# Swapping side chains on a minibinder for thioredoxin peroxidase

The target is thioredoxin peroxidase from a Crocinitomicaceae bacterium.

Target sequence: MSSIVGKKAPVFAANAIINGNKLINNFSLEQYLEKKYVVLLFYTKDFSGICPHELLDFQKKIHEFESRNTQLVACSTDSEETHMAWLRTNKEDGGVKGVKFPIISDHSKLITSSFNVLFGEYFTNDDQVLDADGPMIPLRGLFLIDKKGVVQHQIVNFFTLIRNVDHILSTIDSLHYFETNGEFCRVND

Starting binder: SDEEEEEDRRELKIVRLAYEALINSKDEATLNNAIRTLRFYLEESKNPEIKELIRQVLKLVEEIKKQ

Folding the sequences together gives this model.
Amino acid sequence: MSSIVGKKAPVFAANAIINGNKLINNFSLEQYLEKKYVVLLFYTKDFSGICPHELLDFQKKIHEFESRNTQLVACSTDSEETHMAWLRTNKEDGGVKGVKFPIISDHSKLITSSFNVLFGEYFTNDDQVLDADGPMIPLRGLFLIDKKGVVQHQIVNFFTLIRNVDHILSTIDSLHYFETNGEFCRVND
Amino acid sequence: SDEEEEEDRRELKIVRLAYEALINSKDEATLNNAIRTLRFYLEESKNPEIKELIRQVLKLVEEIKKQ
Repeated sequence: MSSIVGKKAPVFAANAIINGNKLINNFSLEQYLEKKYVVLLFYTKDFSGICPHELLDFQKKIHEFESRNTQLVACSTDSEETHMAWLRTNKEDGGVKGVKFPIISDHSKLITSSFNVLFGEYFTNDDQVLDADGPMIPLRGLFLIDKKGVVQHQIVNFFTLIRNVDHILSTIDSLHYFETNGEFCRVND
Repeated sequence: SDEEEEEDRRELKIVRLAYEALINSKDEATLNNAIRTLRFYLEESKNPEIKELIRQVLKLVEEIKKQ
């Protein structure tokens, strides 16, 4: 599975729910170019047992991302209607009520495929029809995208491992330090 | 190289998936995303045969939309 670190992040447009309650058509990351870093977080499914805890952990630290000029964005292959229902459901019932960062609906799995985090395989069968093998859901991918749209860091975890919010915040700080002090970052002289 | 071949295979699968979305979907967001995906790889792919395939897919889609 090849890395996209150092490459331009794939471009897309999709439906998303913003502010926990508003459908936006044609949501894209292009609005953040030259303005903000982006942390793009893939998760497996709405209403899974683990994903709500992870998203709420990120939401709990949203002001830490904001202070680092970083936009959080989440993505799964669920519909925008499922996202809306999930956002209206309390944590105690497996929901993510309280999450305010955008959640993208990747119906066609094109975004998940472009970021190389789709778990499952498309193939052309004997009848020349596109078919699929496996769950066809996202791995737990996370991508730090800089202001020029370049992927600076990625994590791709299997379903058994969640992501550490504080580690991502620390990684953003390291990137800011390098951008500020890059001419002084030498291993040996 | 093996890395270039793997990237080409991945790009071809994405192009096929985008094409299937364009011919099978009625959802405007899905159609728009498929076009943006194809345009991204038209610009970024290092394989001229894949770029030509994308041009042909985009042209075919435009011809269908005129009907």

Every structure and binding effect here is a computed best guess, and none has been measured.

## Trial 1

Carrying T30->Q + N32->S + E44->W, the binder is probably far weaker than the starting design. On its second helix, S32 loses the hydrogen bond N32 made to target N26, and W44 trades a salt bridge with target K8 for contact with target K7. Q30 stays marginal. The lost polar pairings may explain the drop, and the start remains our working design.

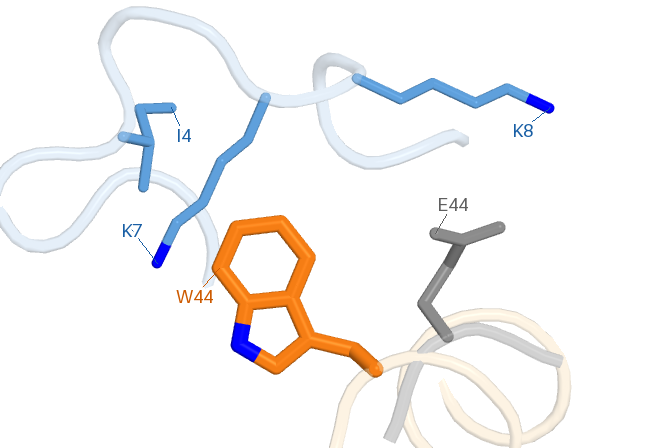
E44->W near target I4, K7 and K8, with the old side chain gray, the new one orange and target residues blue. These views use one predicted model apiece and draw its polar contacts as dashes; the text goes by what most predictions agree on, which may be fewer bonds.

## Trial 2

The interaction made by the K13->L + T37->V + S45->A variant is predicted to gain strength. L13 gives up lysine's salt bridge with target E121 and rests against target Y122. V37 settles onto target F12 and L110, where threonine made only glancing contact. Both put nonpolar side chains on hydrophobic surface, a plausible source of the gain, while A45 sits in a loop off the interface. This becomes the working design.

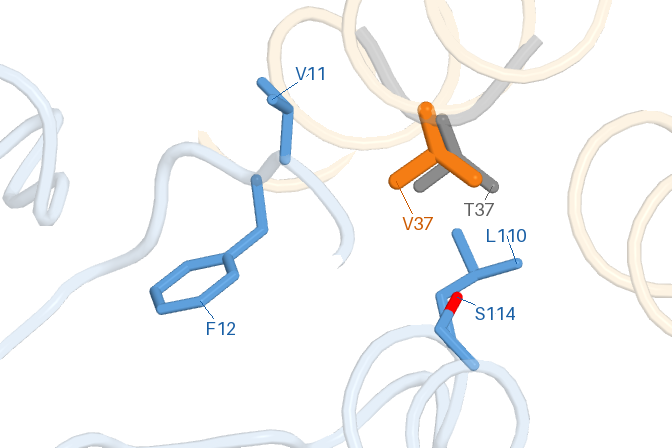
T37->V beside target V11, F12, L110 and S114.

## Trial 3

For the E6->K + R16->I + E44->R variant, the modelled interface binds far worse. No reliable placement emerges, so only the old contacts offer clues. Binder E6 and R16 hydrogen-bonded to target S2 and T124, respectively, and E44 paired with target K8, which arginine might repel. We keep the working design.

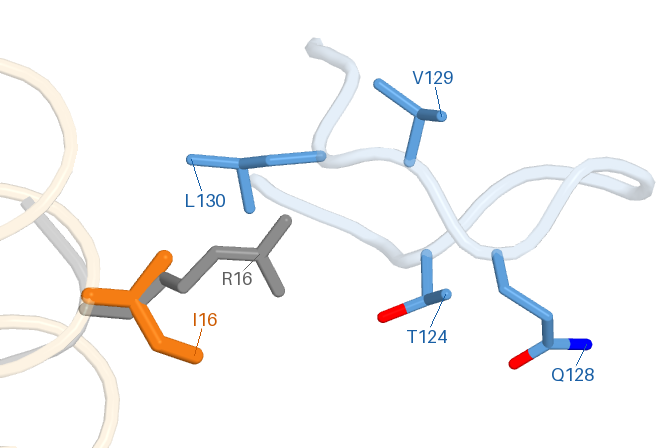
R16->I with target T124, Q128, V129 and L130.

## Trial 4

In silico, L17->Y + N33->I + E44->Q should sharply lower affinity. Y17 still meets target Y122 but exchanges L110 for S113. I33 reaches target L110 and I111 yet loses asparagine's hydrogen bond to the A13 backbone, and neutral Q44 lets go of target K8. Any of these could contribute, and none is kept.

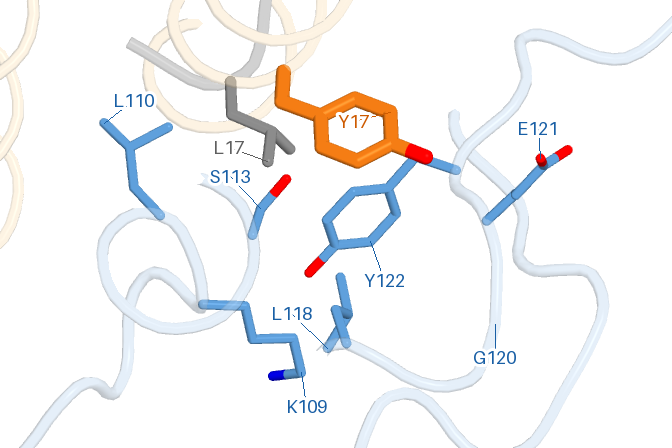
L17->Y among target L110, S113 and Y122.

## Trial 5

If we introduce E6->Q + E7->K + A29->E, we expect much looser binding. E29 gains a hydrogen bond to target N25, but Q6 loses one to target S2. Reversing the charge at binder position 7 also breaks its salt bridge with target K7, a plausible cost. The working design stands.

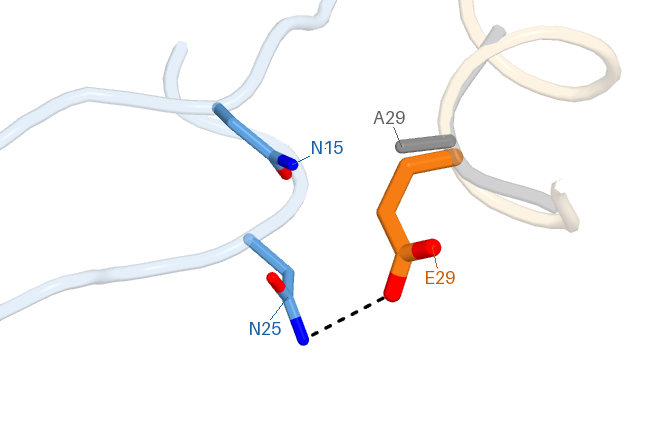
A29->E next to target N15 and N25.

## Trial 6

Should A34->F be made, predicted recognition of the target deteriorates badly, and the binder's position becomes uncertain. The alanine on the second helix only brushes target L110. A rigid aromatic ring may simply not fit there, so alanine stays.

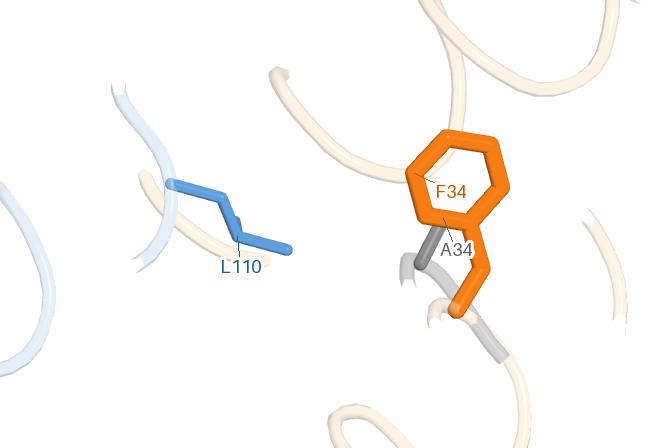
A34->F near target L110.

## Trial 7

With A29->N + N33->L + Y41->Q, the binder is probably much weaker than the working design. N29 finds a hydrogen bond to target N15, but Q41 loses tyrosine's bond to target S114. Like isoleucine earlier, L33 gains hydrophobic contacts and forfeits the bond to the target's A13 backbone. That repeat suggests asparagine matters, though neither trial isolates it. All three swaps are dropped.

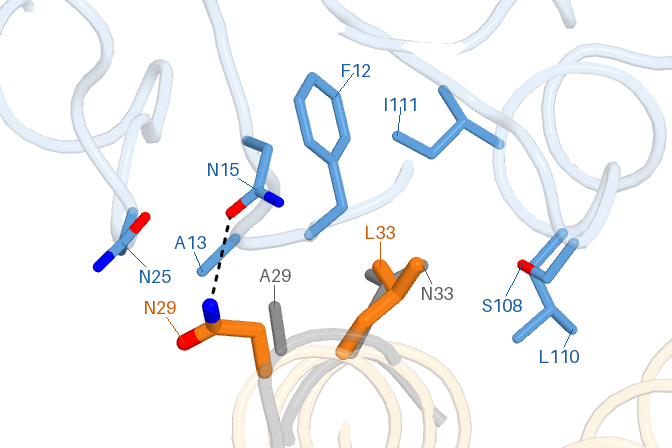
N33->L + A29->N with target F12, A13, N15, N25, L110 and I111.

## Trial 8

The R36->A variant's interaction is predicted to be stronger than the working design's. Arginine lay against target V11 and F12 and formed a salt bridge with target E30. Alanine keeps only the F12 contact, while binder N33 gains a backbone-to-backbone hydrogen bond with target A13. Trimming the long side chain may let the second helix seat better. A36 joins the working design.

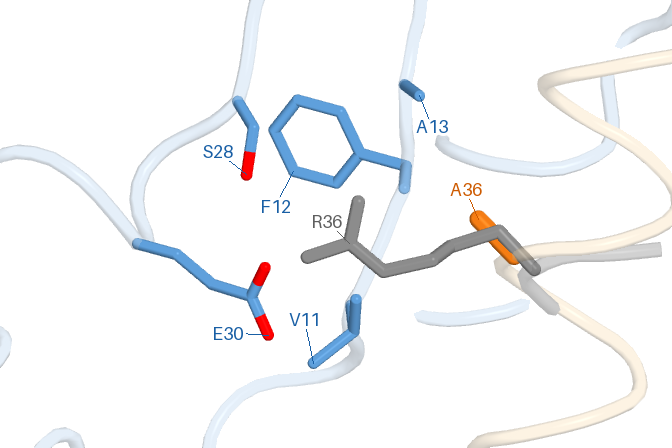
R36->A beside target V11, F12, A13 and E30.

## Trial 9

For E7->D + I54->L + K66->A, the computed interface binds better. The shorter D7 preserves the salt bridge with target K7, while positions 54 and 66, on the third helix, stay off the target. The first helix gains some contacts, including binder I14 against target L110, but loses hydrogen bonds from R10 and R16 to the target backbone. These mixed changes do not clearly explain the gain. All three swaps carry forward.

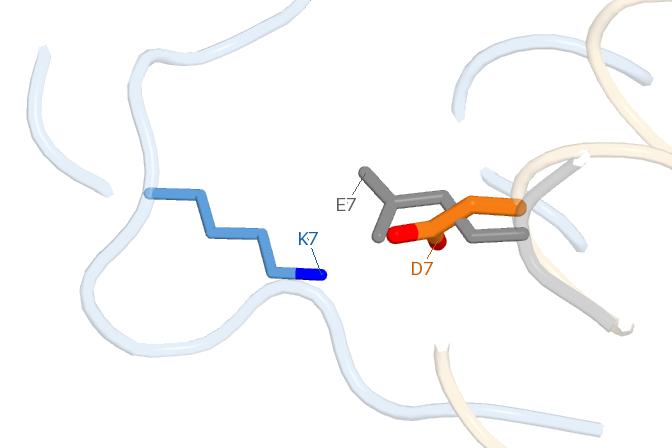
E7->D and target K7.

## Trial 10

In silico, D2->P + L22->M + I64->L should leave affinity about the same. None of these binder positions holds a lasting contact with the target, before or after. Binder R10 picks up a hydrogen bond to target S2 without evident benefit, and the working design is unchanged.

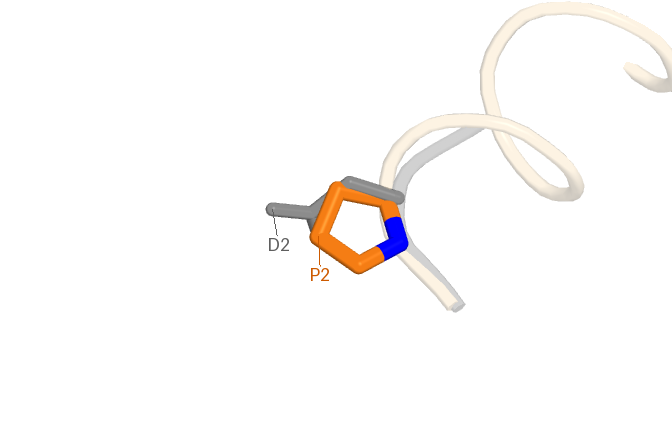
D2->P, with no target residue close enough to draw.

## Trial 11

Introduce E6->A, and predicted binding holds roughly steady. Glutamate hydrogen-bonded to target S2, which alanine merely grazes. That bond therefore looks dispensable, and its loss alone is unlikely to explain trials 3 and 5. With nothing gained, E6 stays.

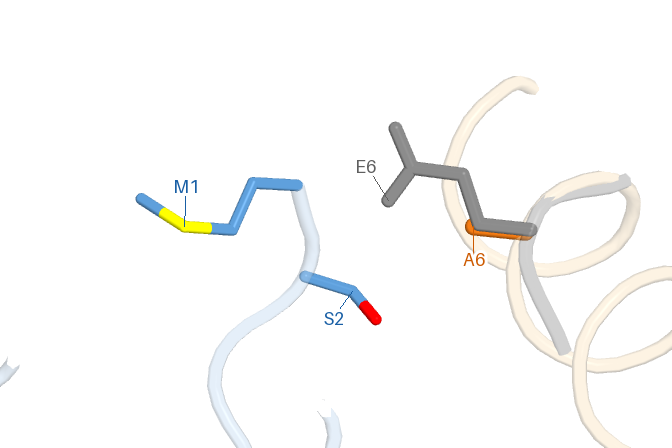
E6->A near target M1 and S2.

## Trial 12

Should R16->A + R39->E + I64->L be made, modelled recognition deteriorates. A16 still touches target L130 but cannot supply arginine's hydrogen bond to target T124. Binder positions 39 and 64 lie off the interface, and L64 was tolerated in trial 10. That makes position 16 the leading suspect, although the charge reversal at 39 could contribute. We discard the set.

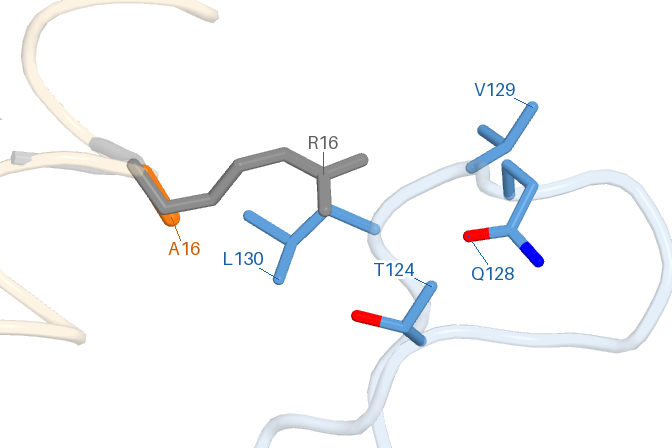
R16->A with target T124, Q128, V129 and L130.

## Trial 13

Carrying I14->S + V37->I + F40->L, the binder is probably far weaker, and it cannot be placed with confidence. Binder I14 and V37 both leaned on target L110, while F40 covered the target loop from K8 to V11. Serine removes hydrophobic bulk, isoleucine adds it, and leucine lacks the flat ring, so several fits may suffer at once. The working design stays.

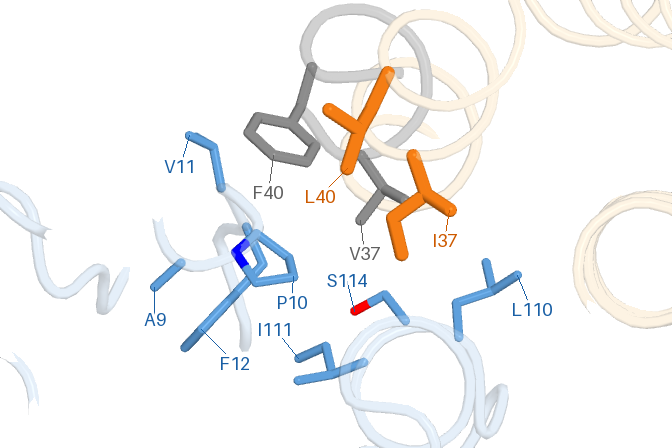
F40->L + V37->I with target P10, V11, F12 and L110.

## Trial 14

The V37->W variant is predicted to lose much of the interaction's strength, again without a dependable bound structure. Valine nestles against target F12 and L110. Tryptophan is also hydrophobic, so its much greater size is the likely problem. V37 remains.

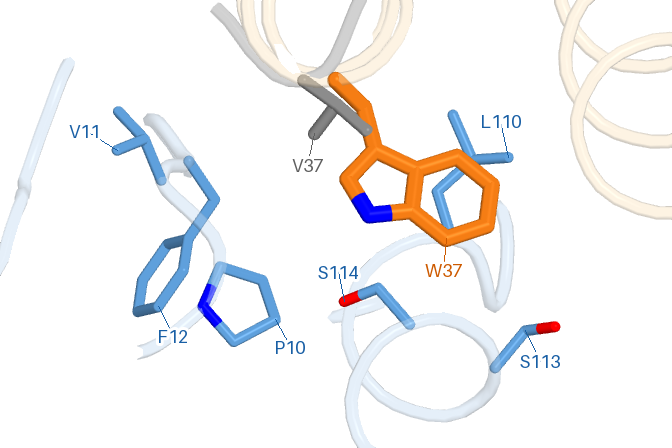
V37->W among target V11, F12, L110 and S114.

## Trial 15

For R10->F + R16->H + L17->A, the interface is expected to bind worse. F10 removes a positive charge near target K7 and keeps touching target S114 and N116. However, H16 loses the hydrogen bond to target T124, and A17 keeps target Y122 but no longer reaches K109 or L110. These losses on the first helix may outweigh any relief from repulsion, and the swaps are not adopted.

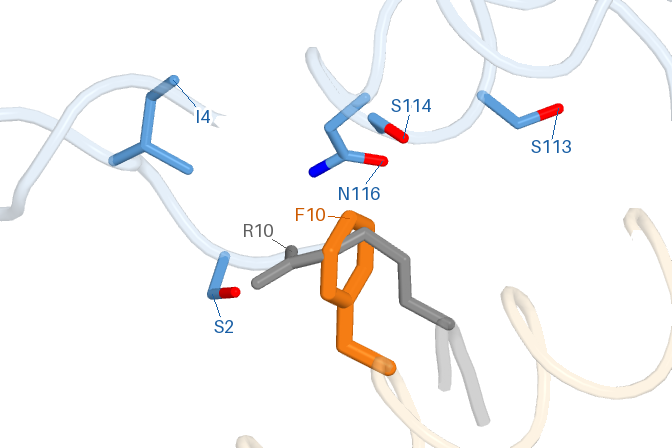
R10->F near target S113, S114 and N116.

## Trial 16

In silico, A34->I + V37->H + F40->H should lower affinity. I34 only skims target L110, as alanine did, and H40 loses phenylalanine's contact with target A9. H37 keeps touching target F12 and L110 and adds hydrogen bonds to V11, L110 and S114, while binder N33 loses its backbone-to-backbone bond with target A13. The new bonds may not repay the cost of burying a polar ring. The working design stands.

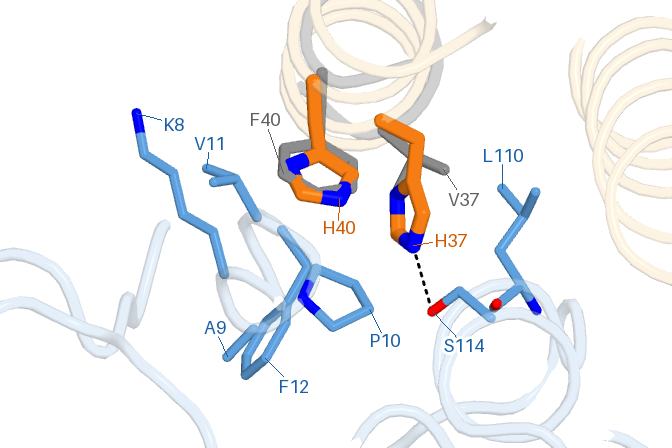
V37->H + F40->H with target A9, V11, F12, L110 and S114.

## What the target wants

The best design comes from trial 9 and carries E7->D + K13->L + R36->A + T37->V + S45->A + I54->L + K66->A. It is predicted to bind far better than the start, with a confidently modelled interface.

Final binder: SDEEEEDDRRELLIVRLAYEALINSKDEATLNNAIAVLRFYLEEAKNPEIKELLRQVLKLVEEIKAQ

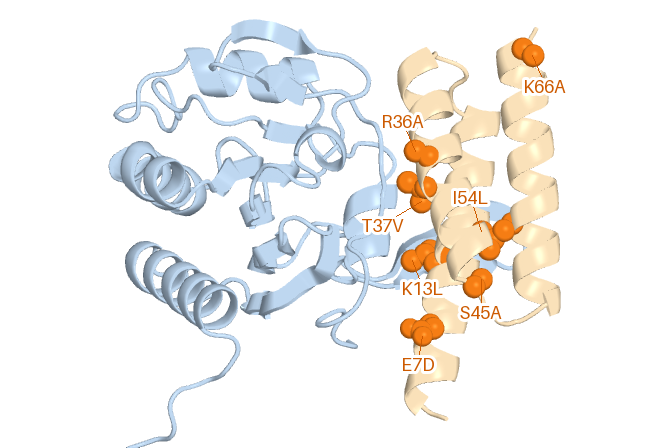
The final complex, with the target pale blue, the binder pale orange and side chains that differ from the start as orange spheres.

The predictions favor a closely fitted hydrophobic center. Binder L13, I14 and L17 together cover target Y122 and L110, compact V37 meets target F12 and L110, and aromatic F40 lies along target K8 to V11. Alanine suits binder positions 34 and 36.

Around that center, they favor acids at binder positions 7 and 44, facing target K7 and K8. They also favor keeping the hydrogen bonds from binder R16 to target T124, N32 to N26, N33 to the A13 backbone and Y41 to S114. Most of these preferences come from grouped swaps, so their individual weights are uncertain.

The clearest things to avoid are large rings at binder positions 34 and 37. Extra polar contacts are no guarantee of better predicted binding either: the bond from binder E6 looks optional, and the model prefers a small alanine at 36 to an arginine with a salt bridge.